The starting design was a helical minibinder of 94 residues, modelled against a thioesterase domain-containing protein from Actinomycetota. All structures described here were predictions, and every verdict on binding was computed from their interfaces rather than measured.

Starting design: SEEREFIKVYGRQLLKFIESLKKKYPEGKKFTDKLEKLFKKLVANIDDKEKAKKIYEKISKMLEKFKKKNPKKAAQFQLFKMNLYPHYYLIRHQ

Target: MRAGVTYAVVDIAEDGTQHLFTSNGGGALAERMGIAITEATAERVVGTMPVEGNTQPYGLLHGGASCVLAETLGSVGAVLHGQTVDRPFAVGVDINATHHKAARSGLVTGVAVPVHRGRAVATYEVILTDEAGERVCTARITCLLRGA

Predicted starting complex, target first:
Amino acid sequence: MRAGVTYAVVDIAEDGTQHLFTSNGGGALAERMGIAITEATAERVVGTMPVEGNTQPYGLLHGGASCVLAETLGSVGAVLHGQTVDRPFAVGVDINATHHKAARSGLVTGVAVPVHRGRAVATYEVILTDEAGERVCTARITCLLRGA
Amino acid sequence: SEEREFIKVYGRQLLKFIESLKKKYPEGKKFTDKLEKLFKKLVANIDDKEKAKKIYEKISKMLEKFKKKNPKKAAQFQLFKMNLYPHYYLIRHQ
Repeated sequence: MRAGVTYAVVDIAEDGTQHLFTSNGGGALAERMGIAITEATAERVVGTMPVEGNTQPYGLLHGGASCVLAETLGSVGAVLHGQTVDRPFAVGVDINATHHKAARSGLVTGVAVPVHRGRAVATYEVILTDEAGERVCTARITCLLRGA
Repeated sequence: SEEREFIKVYGRQLLKFIESLKKKYPEGKKFTDKLEKLFKKLVANIDDKEKAKKIYEKISKMLEKFKKKNPKKAAQFQLFKMNLYPHYYLIRHQ
């Protein structure tokens, strides 16, 4: 149970490291990338990420950074859904993303909404847009839901 | 036991999350102080399943009421609530 849980539960390292709950509740990677979650329900998760600090070598938003935002938002939705069916732990098992447009500056906003909410599996679609509202990325993330 | 010790470590990390919420929302001091007080009471009662349940339910209701009244400010408290339920789940199943 402790191994394999993506969110909400940490494996306690021998040094007693307390990295599970960062100042924004999203974990060390999300904090490092500047991800901020502004809305969080099983029906809708919204968050932002700056382009600055998350760029590929030519200064455009890294496609992988978009995947991290999508994974984060969809996983939060999956965890929130899982709790309504008493399976409060979630493990991401698949992510797919299509990158439509480059983002050069400012914030990218992601919106995760459910595609499927089962007892064992939840899938979320995550749409990323730039500040002009133009679509930058379309992603899908699937999580396994776990209980005791 | 290892399960009980893990629940204690998890509880300490949730207290650090509350400290983060206090720093982010100083204007909500009454709310975050009450949240902290109730959560400390939950941690002190992890061996009394009936008492832990009542405290968890009080915290959960408090967070839902806050969300209804303050939807623009609720996200970080809903993330706390997201992490609160697995803590209670572990307590319930020990």

The binder met the target with its first and fourth helices. Helix 1 ran along the target's N-terminal region, where binder residues Tyr10, Gln13, Leu14 and Phe17 gathered around target Phe21. In helix 4, Leu79 and Met82 lay against a nonpolar surface formed by the target's Ile37, Val76, Val79 and Leu80. Farther along, binder Tyr85, Pro86, Tyr89 and Arg92 faced the target segment from Asp86 to Phe89. Each mutant was made from the best design up to that point, called the reference, and compared with it.

## Mutant 1: Asn83His

Predicted binding was improved by Asn83His, in helix 4. The asparagine had rested against target Phe21. Histidine kept that contact and also reached target Gly25, forming a hydrogen bond to its backbone. An imidazole ring offers both a flat face and polar nitrogens, which probably suited a site where an aromatic side chain lay beside available backbone. Elsewhere, binder Phe17 gained a contact with target Ser23, while binder Leu90 and His93 lost theirs with target Phe89 and Ala148. The mutant became the reference.

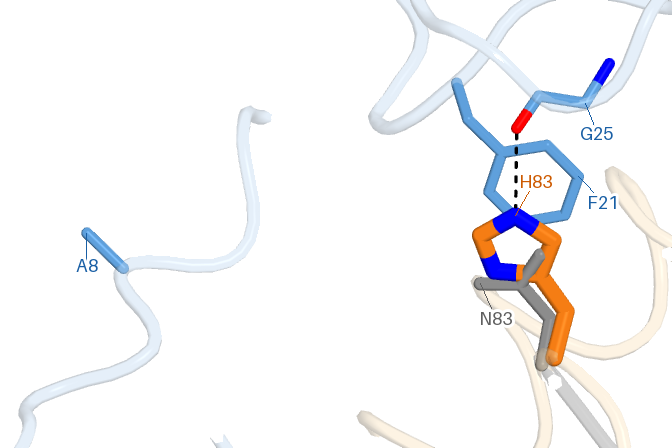
Asn83His with target Ala8, Phe21 and Gly25, showing the old side chain in gray, the new one in orange and the target's residues in blue. In every panel, a dashed line is a polar contact in that particular model; the text follows the consensus of the predictions, so the two can differ.

## Mutant 2: Lys16Asn/Gln76Lys

The double mutant Lys16Asn/Gln76Lys was predicted to bind worse and was set aside. In the reference, Lys16 of helix 1 only grazed target Ser23, whereas Gln76 of helix 4 hydrogen-bonded to the backbone of target Ile37. The mutant could not be placed reliably on the target, so its contacts were unknown. Losing the glutamine's bond to the target strand was a plausible cause, but neither mutation was tested alone.

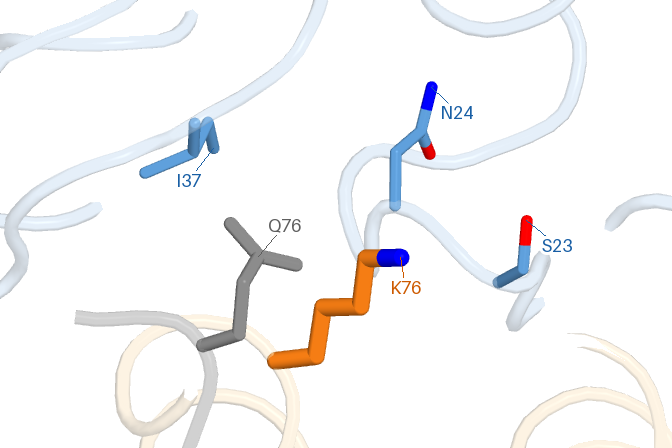
Gln76Lys with target Ser23, Asn24 and Ile37.

## Mutant 3: Gln13Arg

The calculation disfavored Gln13Arg, in helix 1. Glutamine had touched target His19 and Phe21 and made a hydrogen bond to His19. Arginine lay against target Leu20 and Phe21 without that bond, and binder Ala75 lost touch with target Glu39. The longer side chain may have been costly because it brought a charge to nonpolar residues and found no acidic partner. The reference kept Gln13.

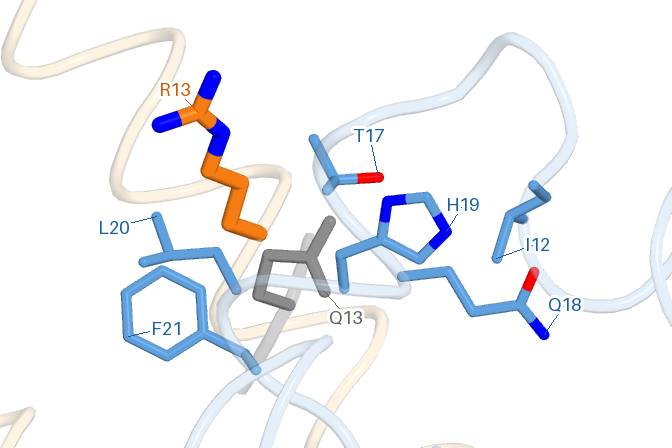
Gln13Arg with target Ile12 and the stretch from Thr17 to Phe21.

## Mutant 4: Phe17Met

Phe17Met, one turn farther along helix 1, was predicted to stabilize the complex. Phenylalanine had covered Phe21, Ser23, Asn24 and Gly25 in the target loop, and methionine retained all but Asn24. Binder His93 gained a hydrogen bond to target Asp86, while binder Ser20 lost one to the backbone of target Ser23. A flexible nonpolar chain may have followed the loop's shape more comfortably than a rigid ring, although the contacts alone did not establish this. Met17 was carried forward with His83.

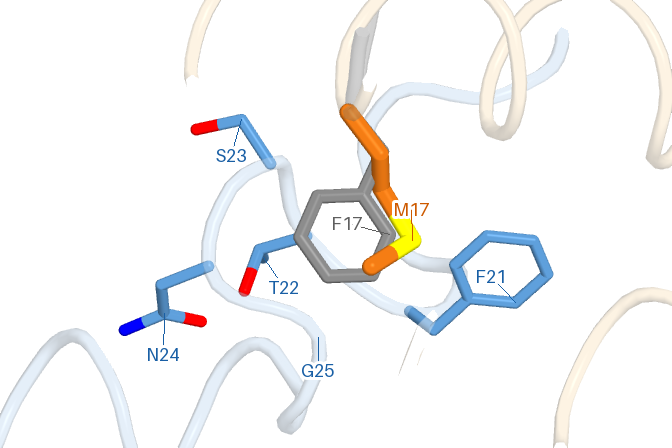
Phe17Met beside the target loop from Phe21 to Gly25.

## Mutant 5: Met82Leu

With Met82Leu in helix 4, predicted binding was sharply reduced. Methionine had lain across Val76, Val79 and Leu80 of the target helix, while its backbone hydrogen-bonded to target Gln83. No dependable arrangement of the complex emerged with leucine. Both residues are hydrophobic and similar in size, so shape was the likelier problem, since leucine is branched and has less reach. Met82 stayed.

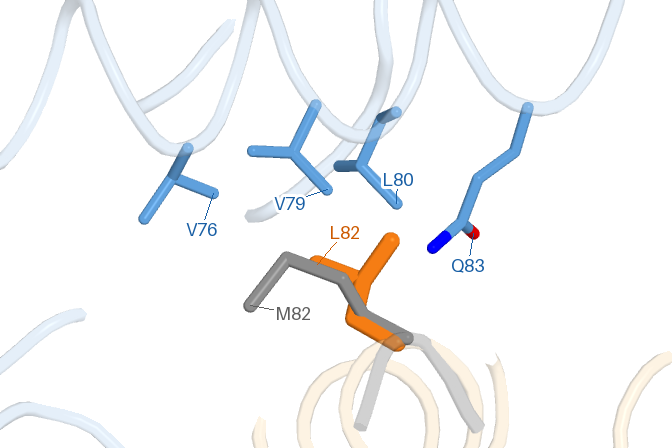
Met82Leu, overlaid on the earlier design's pose, with target Val76, Val79, Leu80 and Gln83.

## Mutant 6: Ser20Asn

Ser20Asn, in helix 1, left predicted binding essentially unchanged. Serine had touched target Ser23, and asparagine did the same while adding a hydrogen bond to that residue's backbone. Polar groups must give up bonds with water to pair with each other, which may explain why the addition brought no clear benefit. The mutation was not adopted.

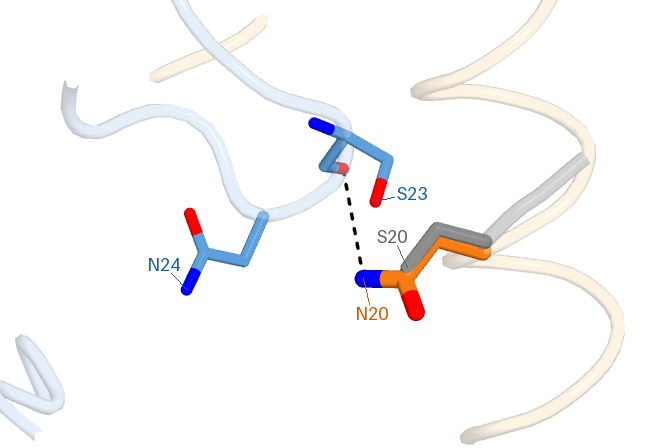
Ser20Asn next to target Ser23 and Asn24.

## Mutant 7: Leu79Trp

Leu79Trp, in helix 4, was predicted to destabilize the complex severely. Leucine had sat among target Gly25, Ile37, Ala40 and Val76, where a loop, a strand and a helix came together. Tryptophan gave up Ala40 and extended toward Asn24 and Gly26 in the loop. Helix 1 gained contacts with target His19 and Leu20, but its Met17 and Ser20 both lost target Ser23. The indole was probably too bulky for this junction and disturbed the neighboring fit. The reference retained leucine.

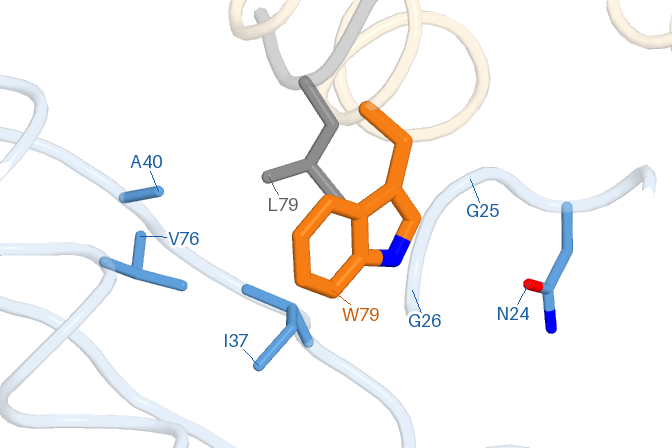
Leu79Trp among target Asn24, Gly25, Gly26, Ile37, Ala40 and Val76.

## Mutant 8: Tyr85Asp

The helix 4 mutant Tyr85Asp was predicted to bind far worse and was dropped. Tyrosine had leaned on target Gln83 and Pro88 and formed hydrogen bonds with target Asp86 and the backbone of Gln83. The mutant's position on the target was too uncertain to assign contacts. Aspartate removed the aromatic surface and would have put a negative charge near Asp86, and either change could have accounted for the result.

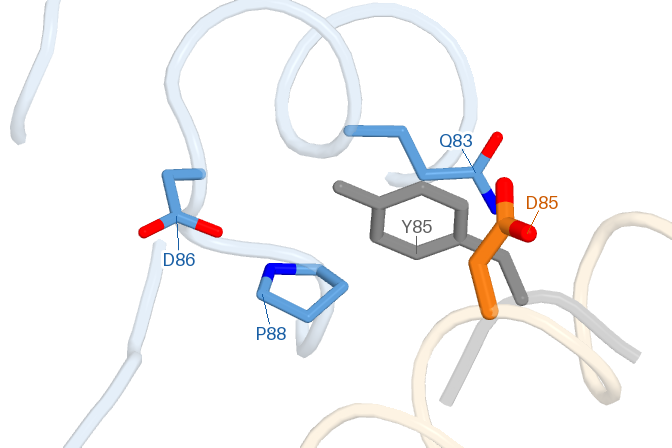
Tyr85Asp with target Gln83, Asp86 and Pro88.

## Mutant 9: Met17Gly

Met17Gly was predicted to diminish binding. Where methionine had connected helix 1 to target Phe21, Ser23 and Gly25, glycine only brushed Asn24, and the binder shifted. Its Tyr10 and Gln13 came away from target Phe21, and new contacts appeared, including binder Phe6 with target Phe89. This suggested that a side chain at position 17 helped seat the helix on the loop, though glycine's poor helix propensity may also have contributed. Met17 remained in the reference.

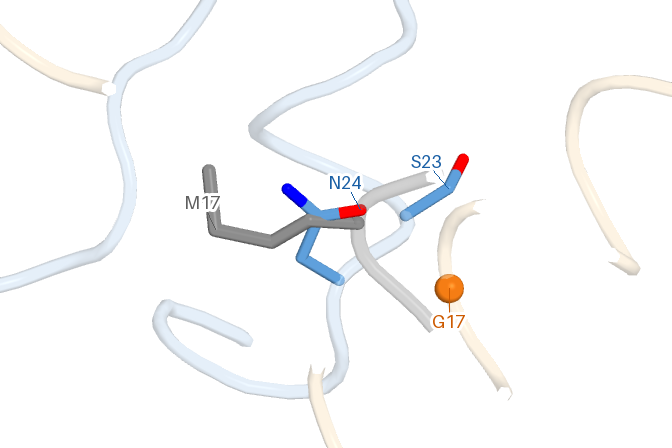
Met17Gly with target Ser23 and Asn24, the old binder superimposed on the new pose.

## Mutant 10: Pro86Val

Pro86Val, in helix 4, was predicted to boost binding greatly. Proline and valine both contacted target Phe89, so the immediate partner did not explain the gain. Proline lacks the amide hydrogen needed for regular helical bonding, and valine may have relieved that defect while keeping a nonpolar surface against the ring. The changes reached helix 1, where Phe6 met target Leu20, Val9 met target Thr17 and Lys16 hydrogen-bonded to that same threonine. Some contacts lapsed, including those of binder Leu79 and Met82 with target Val76. Val86 joined Met17 and His83 in the reference.

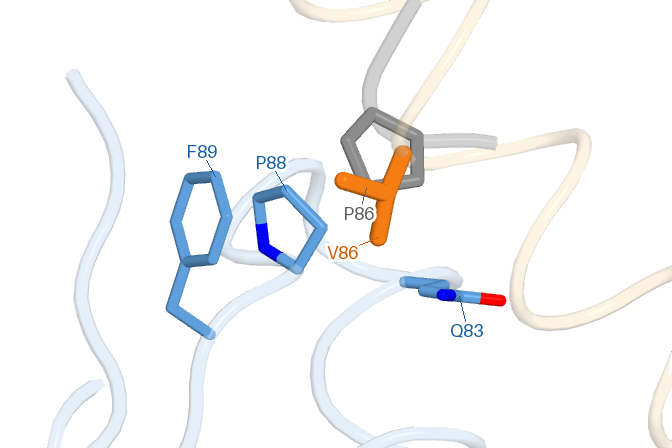
Pro86Val with target Gln83, Pro88 and Phe89.

## Mutant 11: Met82Ile

Predicted binding was reduced by Met82Ile. Like methionine in the reference, isoleucine touched target Val79 and Leu80 and kept the backbone hydrogen bond to target Gln83. Binder Gln78 gained contact with target Ala40, and binder Ser20 switched its hydrogen bond from target Ser23 to Asn24. These contacts gave no clear reason for the loss. Taken with Met82Leu, the result suggested that this surface accommodated a flexible, unbranched chain better than a branched one. Methionine was again retained.

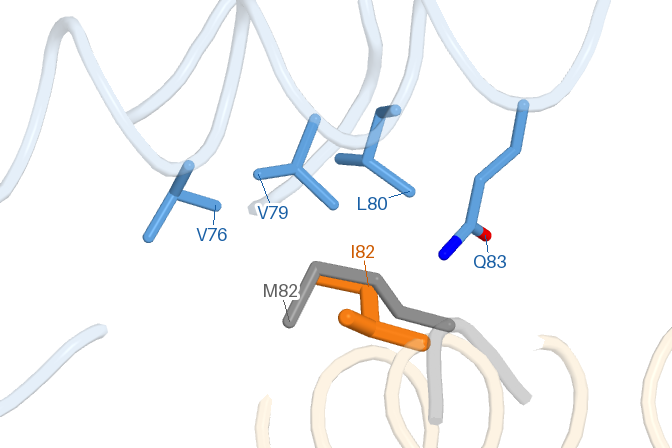
Met82Ile facing target Val76, Val79, Leu80 and Gln83.

## Mutant 12: Gln13Ala/Lys67Met

The pair Gln13Ala/Lys67Met was favored by the calculation. In the reference, binder Gln13 had touched target Thr17, Leu20 and Phe21, with hydrogen bonds to Thr17 and the Phe21 backbone. Alanine kept the same neighbors without those bonds. In helix 3, Lys67 had made only glancing contact with target Thr41, and methionine had no consistent partner.

Elsewhere, binder Met17 regained target Ser23, and binder Ser20 and Lys24 formed hydrogen bonds to target Asn24. A small, helix-favoring residue at position 13 may have let helix 1 settle along the loop, which would also fit the poorer result with arginine. The two mutations were not separated, however, so neither could be given the credit. Both were carried forward.

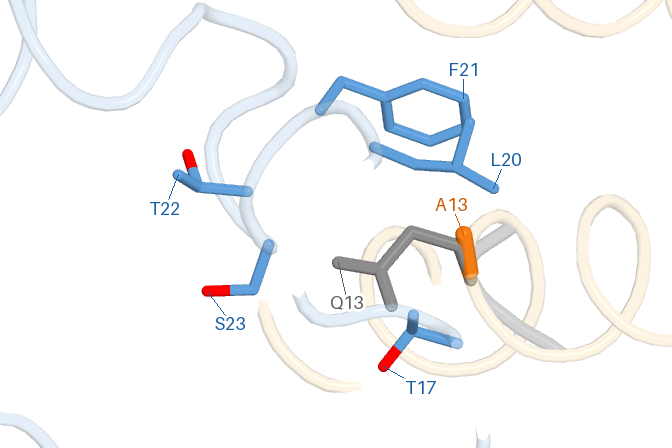
Gln13Ala with target Thr17, Leu20, Phe21, Thr22 and Ser23.

## Mutant 13: Arg92Tyr

Arg92Tyr, near the end of helix 4, was predicted to destabilize the complex. Arginine had formed a salt bridge with target Asp86, whereas tyrosine made no lasting contact with the target. Binder Tyr85 also lost its hydrogen bond to the backbone of target Gln83. A neutral ring apparently could not stand in for a long, positively charged chain opposite the carboxylate, and Arg92 was kept.

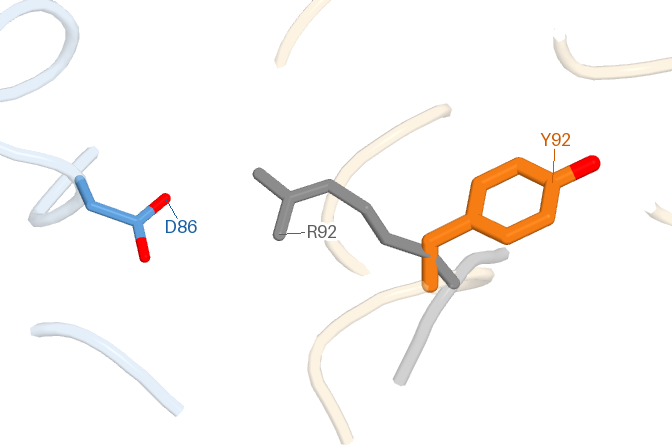
Arg92Tyr with target Asp86.

## Mutant 14: Leu14Tyr

The calculation strongly disfavored Leu14Tyr, in helix 1. Leucine had nestled against target Phe21, but tyrosine hardly met it. The hydrogen bonds from binder Ser20 to target Ser23 and Asn24 disappeared, as did that from binder Lys24 to Asn24. The larger, more polar ring probably could not occupy leucine's space and unsettled the helix farther along the loop. The reference was left as it was.

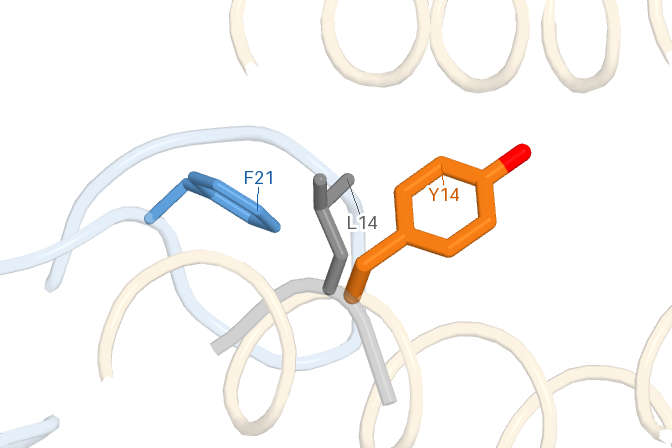
Leu14Tyr with target Phe21.

## Mutant 15: His83Asn

His83Asn, which restored the starting residue in helix 4, was predicted to diminish binding. Asparagine still touched target Phe21 but lost histidine's contact and backbone hydrogen bond with target Gly25. This mirrored the first mutant and supported the inference that reaching Gly25 remained useful after the intervening mutations. His83 was retained.

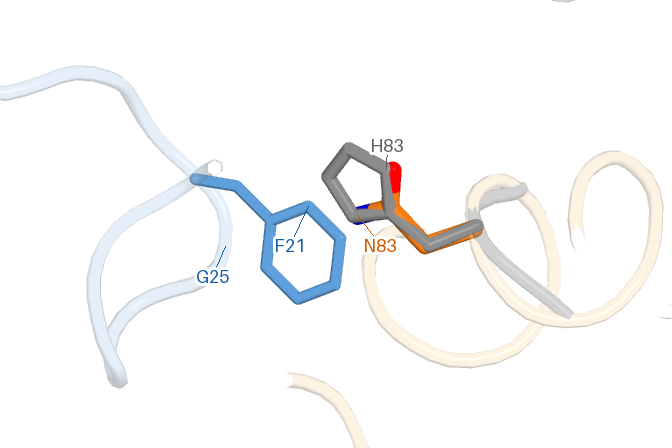
His83Asn with target Phe21 and Gly25.

## The design and the target's preferences

The best design overall was mutant 12, which carried Gln13Ala/Phe17Met/Lys67Met/Asn83His/Pro86Val relative to the start. It was predicted to bind far better than the starting design, and its interface was modelled with confidence.

Final design: SEEREFIKVYGRALLKMIESLKKKYPEGKKFTDKLEKLFKKLVANIDDKEKAKKIYEKISKMLEKFMKKNPKKAAQFQLFKMHLYVHYYLIRHQ

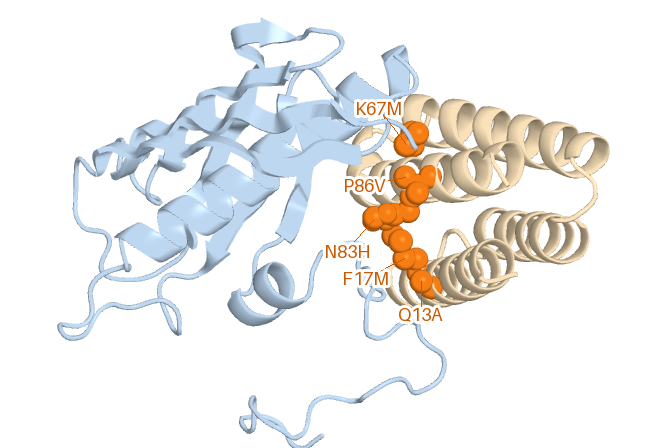
The whole final complex, with the target in pale blue, the binder in pale orange and the side chains that differ from the start as orange spheres.

Around the target loop from Phe21 to Gly25, the predictions favored closely fitting binder side chains: leucine over tyrosine at 14, methionine over phenylalanine or glycine at 17, and histidine at 83, where it could bond to the loop's backbone. Alanine at 13 was favored too, though it was tested only alongside Met67. An added hydrogen bond from asparagine at 20 made no appreciable difference.

Along binder helix 4, the predictions favored a moderately sized leucine at 79 against target Ile37, an unbranched methionine at 82 against target Val79 and Leu80, and valine over proline at 86 against target Phe89. The target's Asp86 was best served by keeping the binder's aromatic, hydrogen-bonding Tyr85 and positively charged Arg92. Changes to avoid included arginine at 13, isoleucine at 82 and the pair Lys16Asn/Gln76Lys. The largest predicted losses came from bulky aromatics at 14 or 79, leucine at 82 and aspartate at 85.